# Design review: a nanobody against a DUF982 domain

The surface under this nanobody was mainly the side of a helix, hydrophobic along its middle and charged at its edges, together with a short neighbouring strand and some loop residues. It belonged to a DUF982 domain-containing protein from Hyphomicrobiales. All structures and outcomes here were computed, and none was tested in the laboratory.

Target sequence: MVQRLDIRSARYDRMGECVLMNGRQITLAVTRDALEALYDRAFEPEEAVLKAVEEVRRLTRLAEIVPADDGRVLITREWLLNHGRYLPAGAQGR

Starting nanobody: QVKLEESGGGLVQAGGSLRLSCAASGRTFSIGIVGWFRQTPGKERELVAAIPVDEDFLHYADSVKGRFTISRDNAKSTVYLQMNSLKPEDTAVYYCAAEFSSKGSFYWGPGTQVTVSS

Backbone model:
Amino acid sequence: MVQRLDIRSARYDRMGECVLMNGRQITLAVTRDALEALYDRAFEPEEAVLKAVEEVRRLTRLAEIVPADDGRVLITREWLLNHGRYLPAGAQGR
Amino acid sequence: QVKLEESGGGLVQAGGSLRLSCAASGRTFSIGIVGWFRQTPGKERELVAAIPVDEDFLHYADSVKGRFTISRDNAKSTVYLQMNSLKPEDTAVYYCAAEFSSKGSFYWGPGTQVTVSS
């Protein structure tokens, strides 16, 4: 059975320019530019938070294949480009 | 041309309830994800609750789970935040934000003040 993150909160971290999504056992960090690559548009910080919440099922699935480091999973634009089959068709050329 | 407007804020005693509305007006559109944020002076806006298009994954901040309920009425282009068991720490300006297309912008309402007295 695929174990889902139980996302308990979501907020923007300006130092890392990422959305932090705290789950029960794992924190998921998704950089703003990763979200911009996934959806082929710019986001302000609060918009990135809403987009990450909207896409939590997809992001949780991606997090299962990204190695965790001390209970954190980091999804970056670079990771997504190197694993292009997880991007929408329009975003892969970025 | 697209506008969001919050309503339903005000002064309430601790333990009380308020229902906020976020009404969208303007051209015909499909509302995507809608979120309620709140902000106290000197602090960043924080996400309180969000309702995606496919309502399967409603999101709530831990601080409001079990007390707040987000819902939407697509026929009225309105999203609601039912706030029960209010606490003084819920005092803030509440803003709604909504996405209106796959390439669209997010739009923000002007905010509504909620004040919870002890």
């Amino acid at each position: 059975m695929v174990q889902r993150l139980d996302i308990r909160s979501a907020r923007y971290d300006r130092m890392g320019e990422c959305v932090l999504m705290n789950g029960r056992q794992i924190t998921l960090a998704v950089t703003r530019d990763a979200l911009e690559a996934l959806y082929d548009r710019a986001f302000e910080p609060e918009e990135a938070v809403l987009k990450a919440v909207e896409e939590v099922r997809r992001l949780t699935r991606l997090a299962e294949i990204v190695p965790a480091d001390d209970g954190r999973v980091l999804i970056t634009r670079e990771w997504l480009l190197n694993h292009g089959r997880y991007l929408p068709a329009g975003a892969q050329g970025r | 041309q697209v506008k969001l407007e919050e309503s339903g804020g005000g002064l309430v005693q601790a333990g009380g309830s308020l229902r906020l509305s976020c009404a969208a007006s303007g051209r015909t559109f499909s509302i995507g994800i809608v979120g309620w944020f709140r902000q106290t002076p000197g602090k960043e806006r924080e996400l309180v609750a969000a309702i995606p298009v496919d309502e399967d994954f409603l999101h709530y901040a831990d601080s409001v789970k079990g007390r707040f309920t987000i819902s939407r009425d697509n026929a009225k282009s309105t999203v609601y935040l039912q706030m029960n068991s209010l606490k003084p720490e819920d005092t803030a300006v509440y803003y709604c934000a909504a996405e209106f297309s796959s390439k669209g912008s997010f739009y923000w309402g002007p905010g509504t003040q909620v004040t919870v007295s002890s």

Numbering runs sequentially along each chain and follows no antibody scheme. Target residues are always identified as such, and all others belong to the binder.

The target helix presented V49, L50, V53 and V56 among the charged E46, E47, K51, E54 and R57. The target strand contributed R8, S9 and A10, and its loops supplied I7, R14, R41 and F43. Each variant was made from the best design up to that point, called the baseline, and compared with it.

## The hydrophobic face of the helix

The first variant was I33V/F57S/F106L. I33 in CDR1 lay against target L50, V53 and E54, F57 in CDR2 against target V56, and F106 in CDR3 against target R41, F43, E47 and L50. Relative to the starting design, the set lowered predicted affinity. V33 lost target V53, S57 only grazed target R57, and L106 no longer reached target R41 or F43. Shrinking all three side chains probably left too little surface buried.

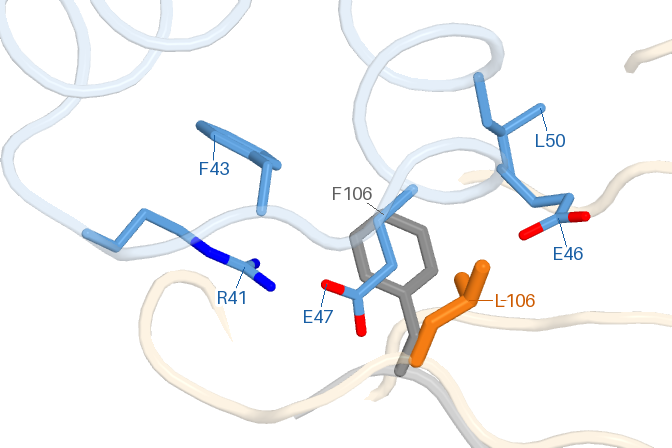
F106L beside target R41, F43, E46, E47 and L50, with the old side chain in gray, the new one in orange and target residues in blue. Throughout, dashed lines are the polar contacts of just the one model drawn; the text goes by what most predictions agree on, which may be fewer bonds.

Next, I33V was made alone, taking a methyl group from the side chain that met target L50, V53 and E54. Afterwards the binder was predicted to bind more tightly, and this became the baseline. V33 kept target L50 and E54, while P52 took over the contact with target V53 and F57 reached target R8 and S9. The smaller residue may have let CDR2 settle closer. The result also pointed to the phenylalanine replacements as the cost in the first variant.

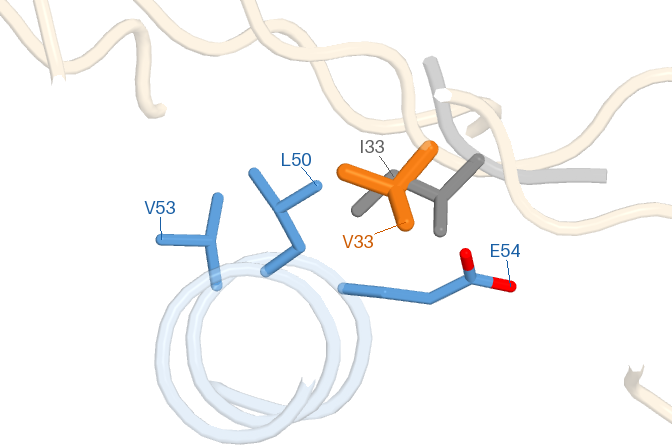
I33V with target L50, V53 and E54.

G32T added a side chain at a CDR1 position that had no steady target contact. The bottom line was much poorer predicted binding. T32 only brushed target E54. Although R45 gained target E46 and H59 gained target V53, P52 left target V53 and F57 left target R8 and S9. In this background, threonine seemed to undo the closer seating of CDR2.

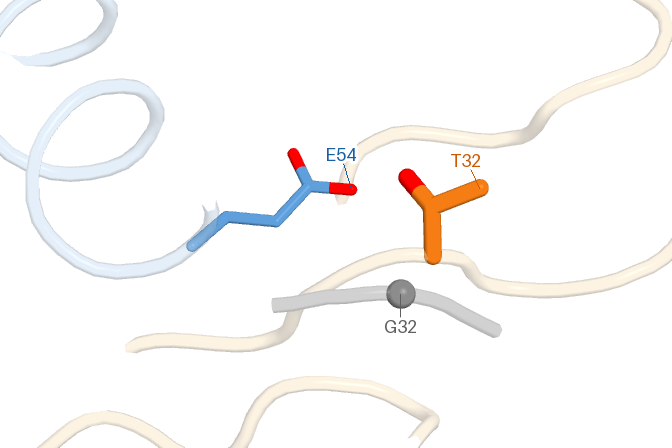
G32T with target E54.

V33M/F57L/F106L changed the valine on target L50 and E54, the ring spanning target I7, R8, S9, V53 and V56, and the ring on target F43, E47 and L50. Against the baseline, it reduced predicted affinity. The pose shifted, and D62 gained a backbone hydrogen bond to target R8 as H59 lost its bond to target A10. M33 kept the valine's partners, but L57 merely skimmed target V56 and R57, and L106 lost target F43 while gaining a backbone hydrogen bond to target E47. Leucine apparently could not cover what the rings had covered, though no replacement was isolated.

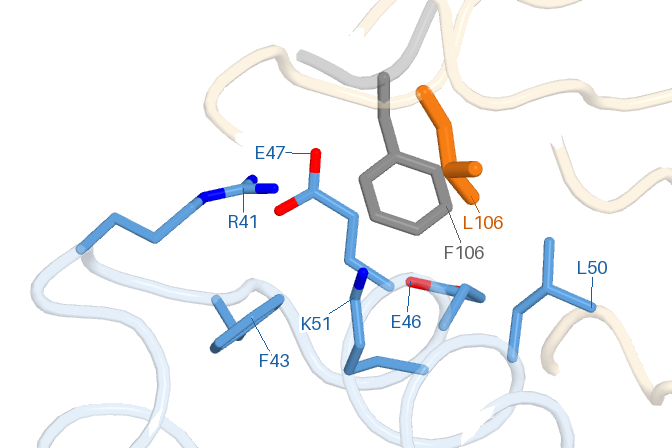
F106L among target R41, F43, E46, E47, L50 and K51.

## Loop positions at the rim

E55D shortened an acidic CDR2 residue that made no lasting contact with the target. With it, the binder was expected to bind far more loosely. D55 made no contact either, yet P52 lost target V53 and F57 lost target R8 and S9. An indirect effect on the shape of the loop was a plausible cause.

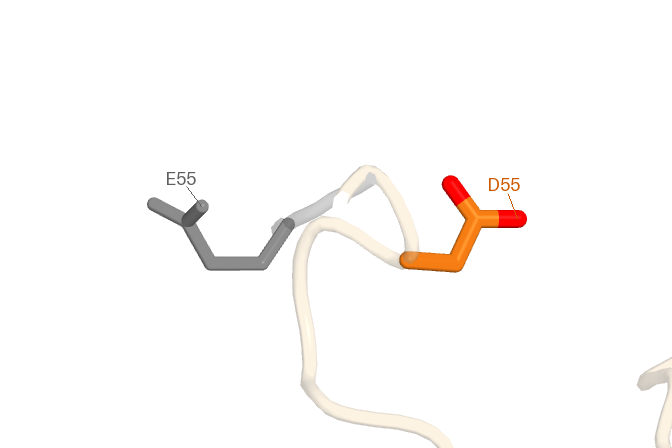
E55D, with the old binder laid onto the new pose and no target residue close enough to be drawn.

S30G/E55D paired that replacement with one at S30 in CDR1, which also had no steady contact. The net result was poorer predicted binding, though the drop was smaller than with E55D alone. Neither new residue engaged the target, P52 again lost target V53, and F57 lost target S9 and V53. The contacts did not explain why S30G softened the loss.

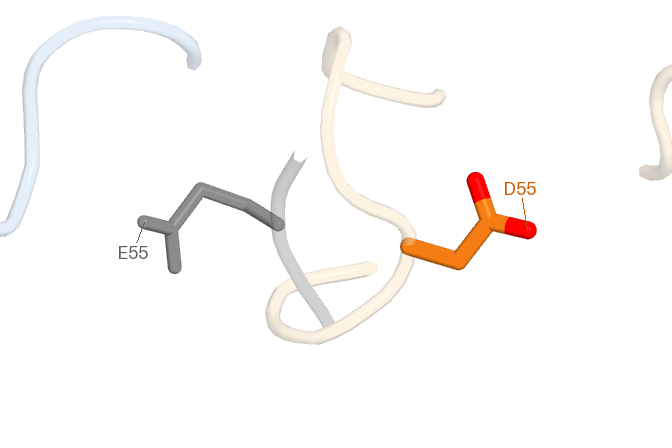
E55D in the S30G/E55D variant, with the old binder laid onto the new pose and no target residue near enough to show.

G104I replaced a CDR3 glycine whose backbone formed a hydrogen bond with target R41. It lowered modelled affinity relative to the baseline. The bond disappeared, and I104 made only glancing contact with that arginine. Glycine allows backbone shapes that branched residues resist, and the bond may have depended on one.

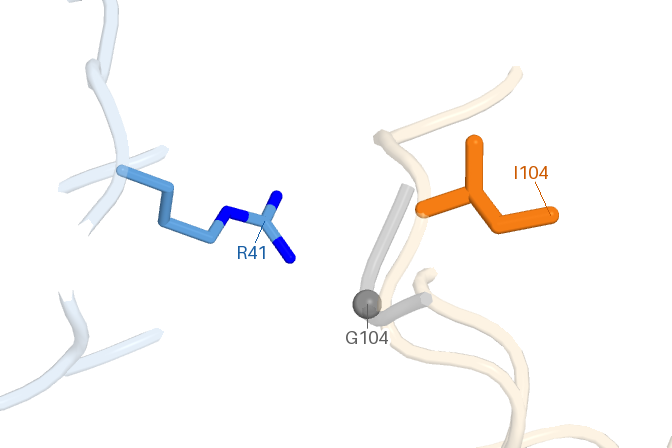
G104I with target R41.

## The strand and the charged edge of the helix

G32T/H59N changed the non-contacting G32 along with H59 in CDR2, which rested on target S9 and A10 and hydrogen-bonded to the backbone of the latter. After both replacements the binder was predicted to bind more tightly, and the pair entered the baseline. T32 now lay against target E54 and formed a hydrogen bond with it. N59 kept the bond to target A10 and touched target V53. Since G32T alone had done badly, H59N made the difference in that background, perhaps because the smaller amide let both loops reach their partners at once.

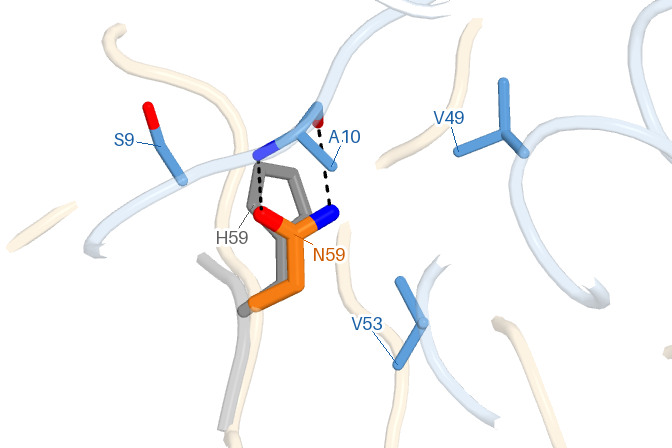
H59N with target S9, A10, V49 and V53.

P52E/F106Y altered the proline on target V53 and the ring on target F43, E47 and L50. On balance, predicted binding was poorer. Y106 kept its partners and added target R41, but E52 sat against target E54 instead of V53, and F57 lost target R8 and S9. Trading a hydrophobic contact for an acid beside another acid was the likelier cost, although the replacements were not separated.

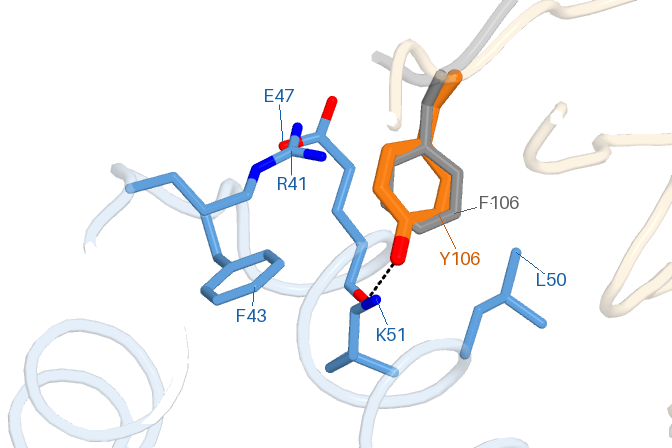
F106Y with target R41, F43, E47, L50 and K51.

E99R/F106L reversed the charge of a CDR3 residue that formed salt bridges with target R41 and K51 but lay near target E54, and removed the ring from target F43, E47 and L50. The pair kept predicted affinity at about baseline and was not carried forward. R99 bridged to target E54 and bonded to the backbone of target E47, but now faced like charges in target R41 and K51. L106 exchanged target F43 for E46. The backbones of R45, S102 and K103 gained hydrogen bonds to the target, while T32 lost its close fit against target E54. Gains and losses seemed to cancel.

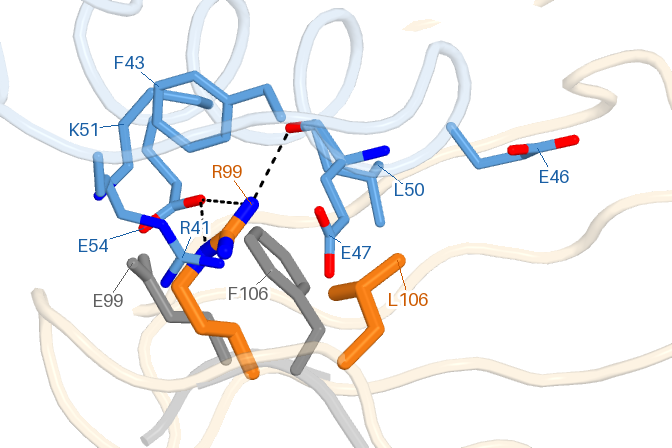
E99R and F106L with target R41, F43, E46, E47, L50, K51 and E54.

T32F/N59Y put aromatic rings in place of the residues that hydrogen-bonded to target E54 and A10. The binder was then expected to bind much more loosely. F32 touched target E54 without a hydrogen bond, while Y59 kept its bond and added target I7 and S9. Both A50 and P52 came off target V53, and F57 left target R8, suggesting that the added bulk propped CDR2 away.

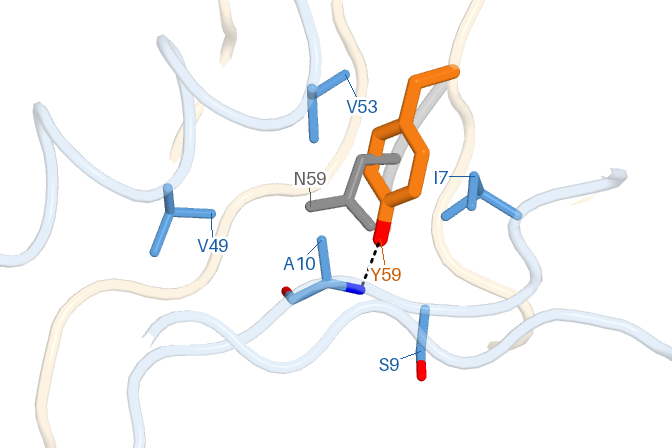
N59Y with target I7, S9, A10, V49 and V53.

T32Y/P52L enlarged the threonine bonded to target E54 and the proline on target V53. The verdict was far poorer predicted binding. Both new side chains lay against target E54 without bonding to it. F106 gained target K51, but neither L52 nor A50 touched target V53. Crowding around the glutamate probably spoiled the fit on the neighbouring valine.

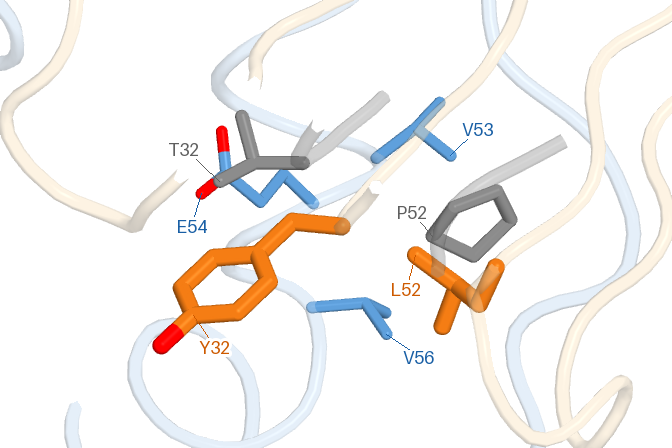
P52L and T32Y with target V53, E54 and V56.

G35A/D56R changed a glycine in marginal contact with target L50 and an aspartate that formed a salt bridge with target R57. Measured against the baseline model, predicted affinity fell sharply. A35 pressed on target L50, R56 lay against the like charge of target R57, and A50 lost target V53. Charge repulsion, crowding by the new methyl group, or both could have been responsible.

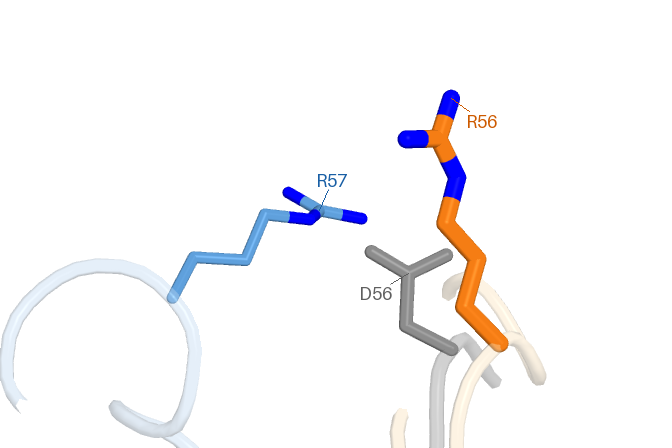
D56R with target R57.

F57R/E99R/F106L revisited E99, between target R41, K51 and E54, and F106, on target F43, E47 and L50. It also replaced the ring covering target I7 through A10, V53 and V56. After these replacements the binder was predicted to bind more loosely. R99 again bridged to target E54, and L106 again lost target F43. The binder's R57 formed a salt bridge with target D6 but gave up all the ring's contacts, while Y60 and D62 gained hydrogen bonds to the strand. Because E99R/F106L had been neutral, F57R appeared responsible, with polar contacts a poor substitute for buried aromatic surface.

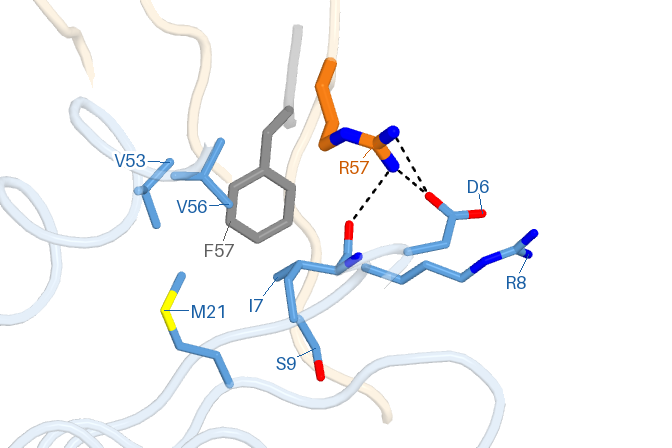
F57R with target D6, I7, R8, S9, M21, V53 and V56.

N59L replaced the amide that bonded to the backbone of target A10 and touched target V53. The outcome was poorer predicted binding. L59 spread over target I7, R8, S9 and V53, and L47 reached target A10, but the hydrogen bond was gone and F57 lost target R8 and S9. Leucine seemed to compete with the ring for the strand while leaving a backbone group without its partner.

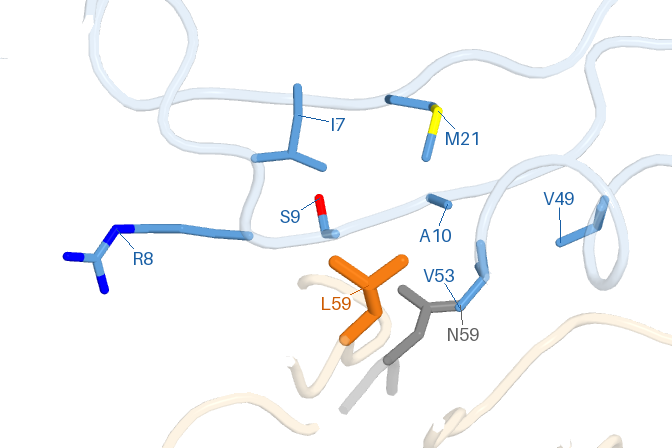
N59L with target I7, R8, S9, A10, M21, V49 and V53.

N59D/E99R changed that same asparagine, at target A10 and V53, and the glutamate bridging target R41 and K51. Compared with the baseline, it greatly lowered predicted affinity. D59 kept the backbone bond and touched target S9 but lost target V53. R99 again paired with target E54 near the like charges of target R41 and K51. Partly burying a charge at position 59 may have been costly, though neither replacement was tried alone.

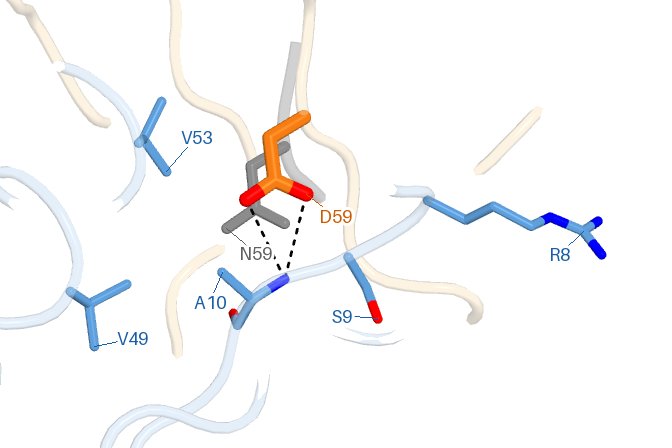
N59D with target R8, S9, A10, V49 and V53.

## CDR2 and the floor of the binding surface

D54R/E55I/K103E changed two acids in CDR2 and a lysine in CDR3, none in steady contact with the target. The resulting binder was predicted to bind more tightly and became the baseline. Its R54 formed a salt bridge with target E54, I55 lay along target R57, and E103 stayed out of contact. R45 gained a backbone hydrogen bond to target R14, while F57 lost target S9. The new CDR2 contacts offered the simplest explanation, but the three contributions could not be separated.

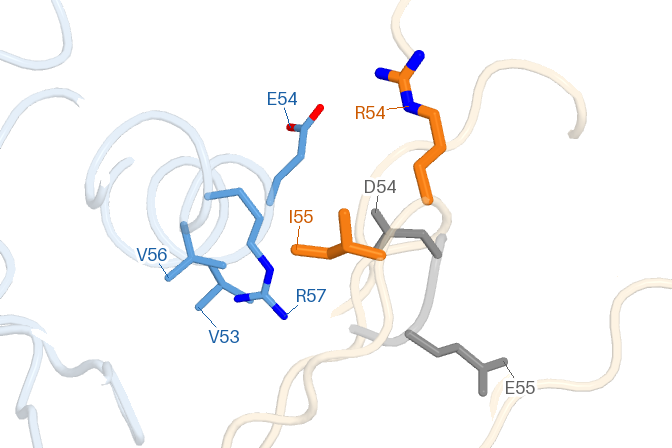
E55I and D54R with target V53, E54, V56 and R57, the old binder laid onto the new pose.

G35N placed an amide at the glycine that lay just within reach of target L50. The bottom line was far poorer predicted binding. No reliable pose emerged, so the new contacts could not be read. As with the earlier variant containing G35A, a lack of room beside the target leucine was a possible cause.

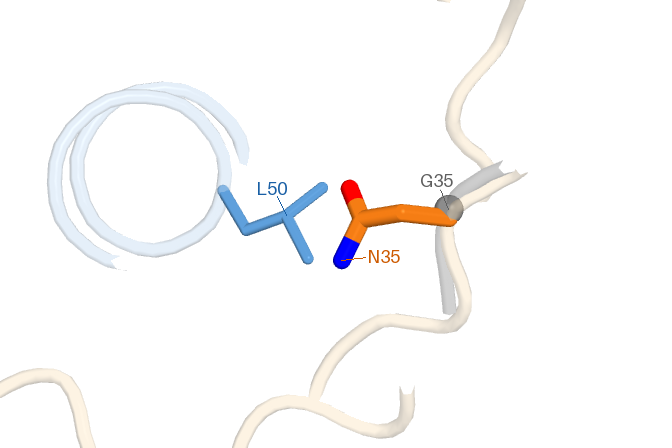
G35N with target L50, the variant laid onto the earlier design's pose.

F57M/N59L replaced the ring on target I7, R8, V53 and V56 and the asparagine bonded to target A10. The pair lowered predicted affinity from the baseline. M57 kept only target V56, and L59 touched target R8, S9 and V53 without the hydrogen bond. L47 and Y60 gained contacts with the strand, but F37 lost target V49 and R45 lost its bond to target R14. Flexible hydrophobic side chains apparently replaced neither the ring's breadth nor the amide's bond.

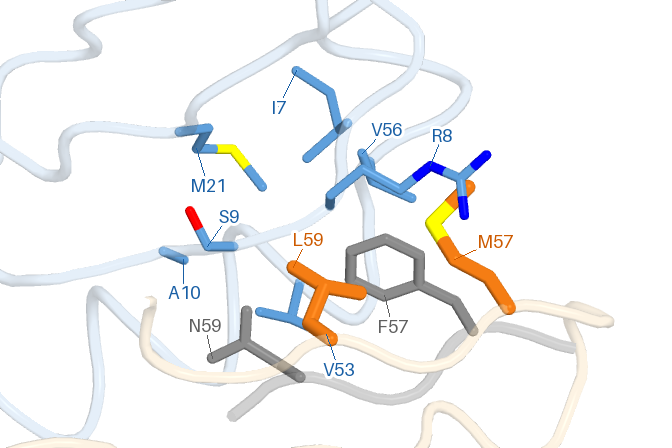
N59L and F57M with target I7, R8, S9, A10, M21, V53 and V56.

## What the target wants from a binder

The best design carried G32T/I33V/D54R/E55I/H59N/K103E. It was predicted to bind far better than the starting nanobody, with a confidently modelled interface.

Final nanobody: QVKLEESGGGLVQAGGSLRLSCAASGRTFSITVVGWFRQTPGKERELVAAIPVRIDFLNYADSVKGRFTISRDNAKSTVYLQMNSLKPEDTAVYYCAAEFSSEGSFYWGPGTQVTVSS

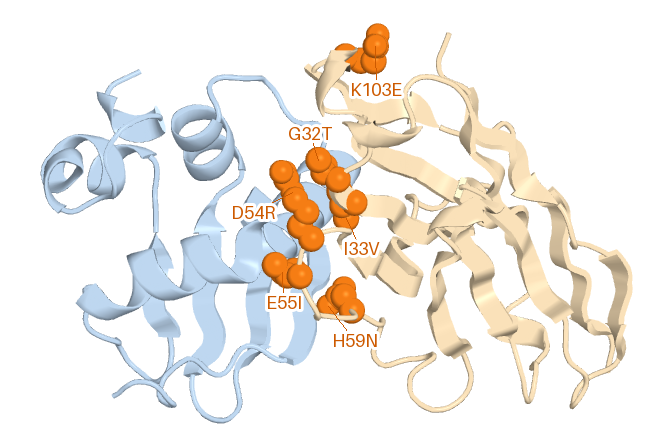
The whole final complex, with the target in pale blue, the binder in pale orange and side chains that differ from the start as orange spheres.

The predictions favored small residues over the middle of the target helix: V33 and G35 at target L50, and A50 and P52 at target V53. They favored a phenylalanine at 57 to join the target's helix and strand. F106 covered target F43, E47 and L50, with less evidence that a ring was essential. The framework residues F37, E44, R45, L47 and W108, never varied, covered target R14, E46, V49 and L50.

Around that core, the predictions favored compact polar partners. N59 bonded to the backbone of target A10, and T32 to target E54, though threonine succeeded only alongside N59. R54 paired with target E54, I55 and D56 flanked target R57, and E99 and the G104 backbone held target R41, with E99 also pairing with target K51.

The clearest things to avoid were asparagine at 35, aspartate at 55, arginine at 57, leucine at 59 and isoleucine at 104. Large residues at 32 and 52, and a positive charge at 56, were also disfavored, though only in combinations. Across the series, variants that pulled CDR2 off target V53 were predicted to bind more weakly, even when they added contacts elsewhere.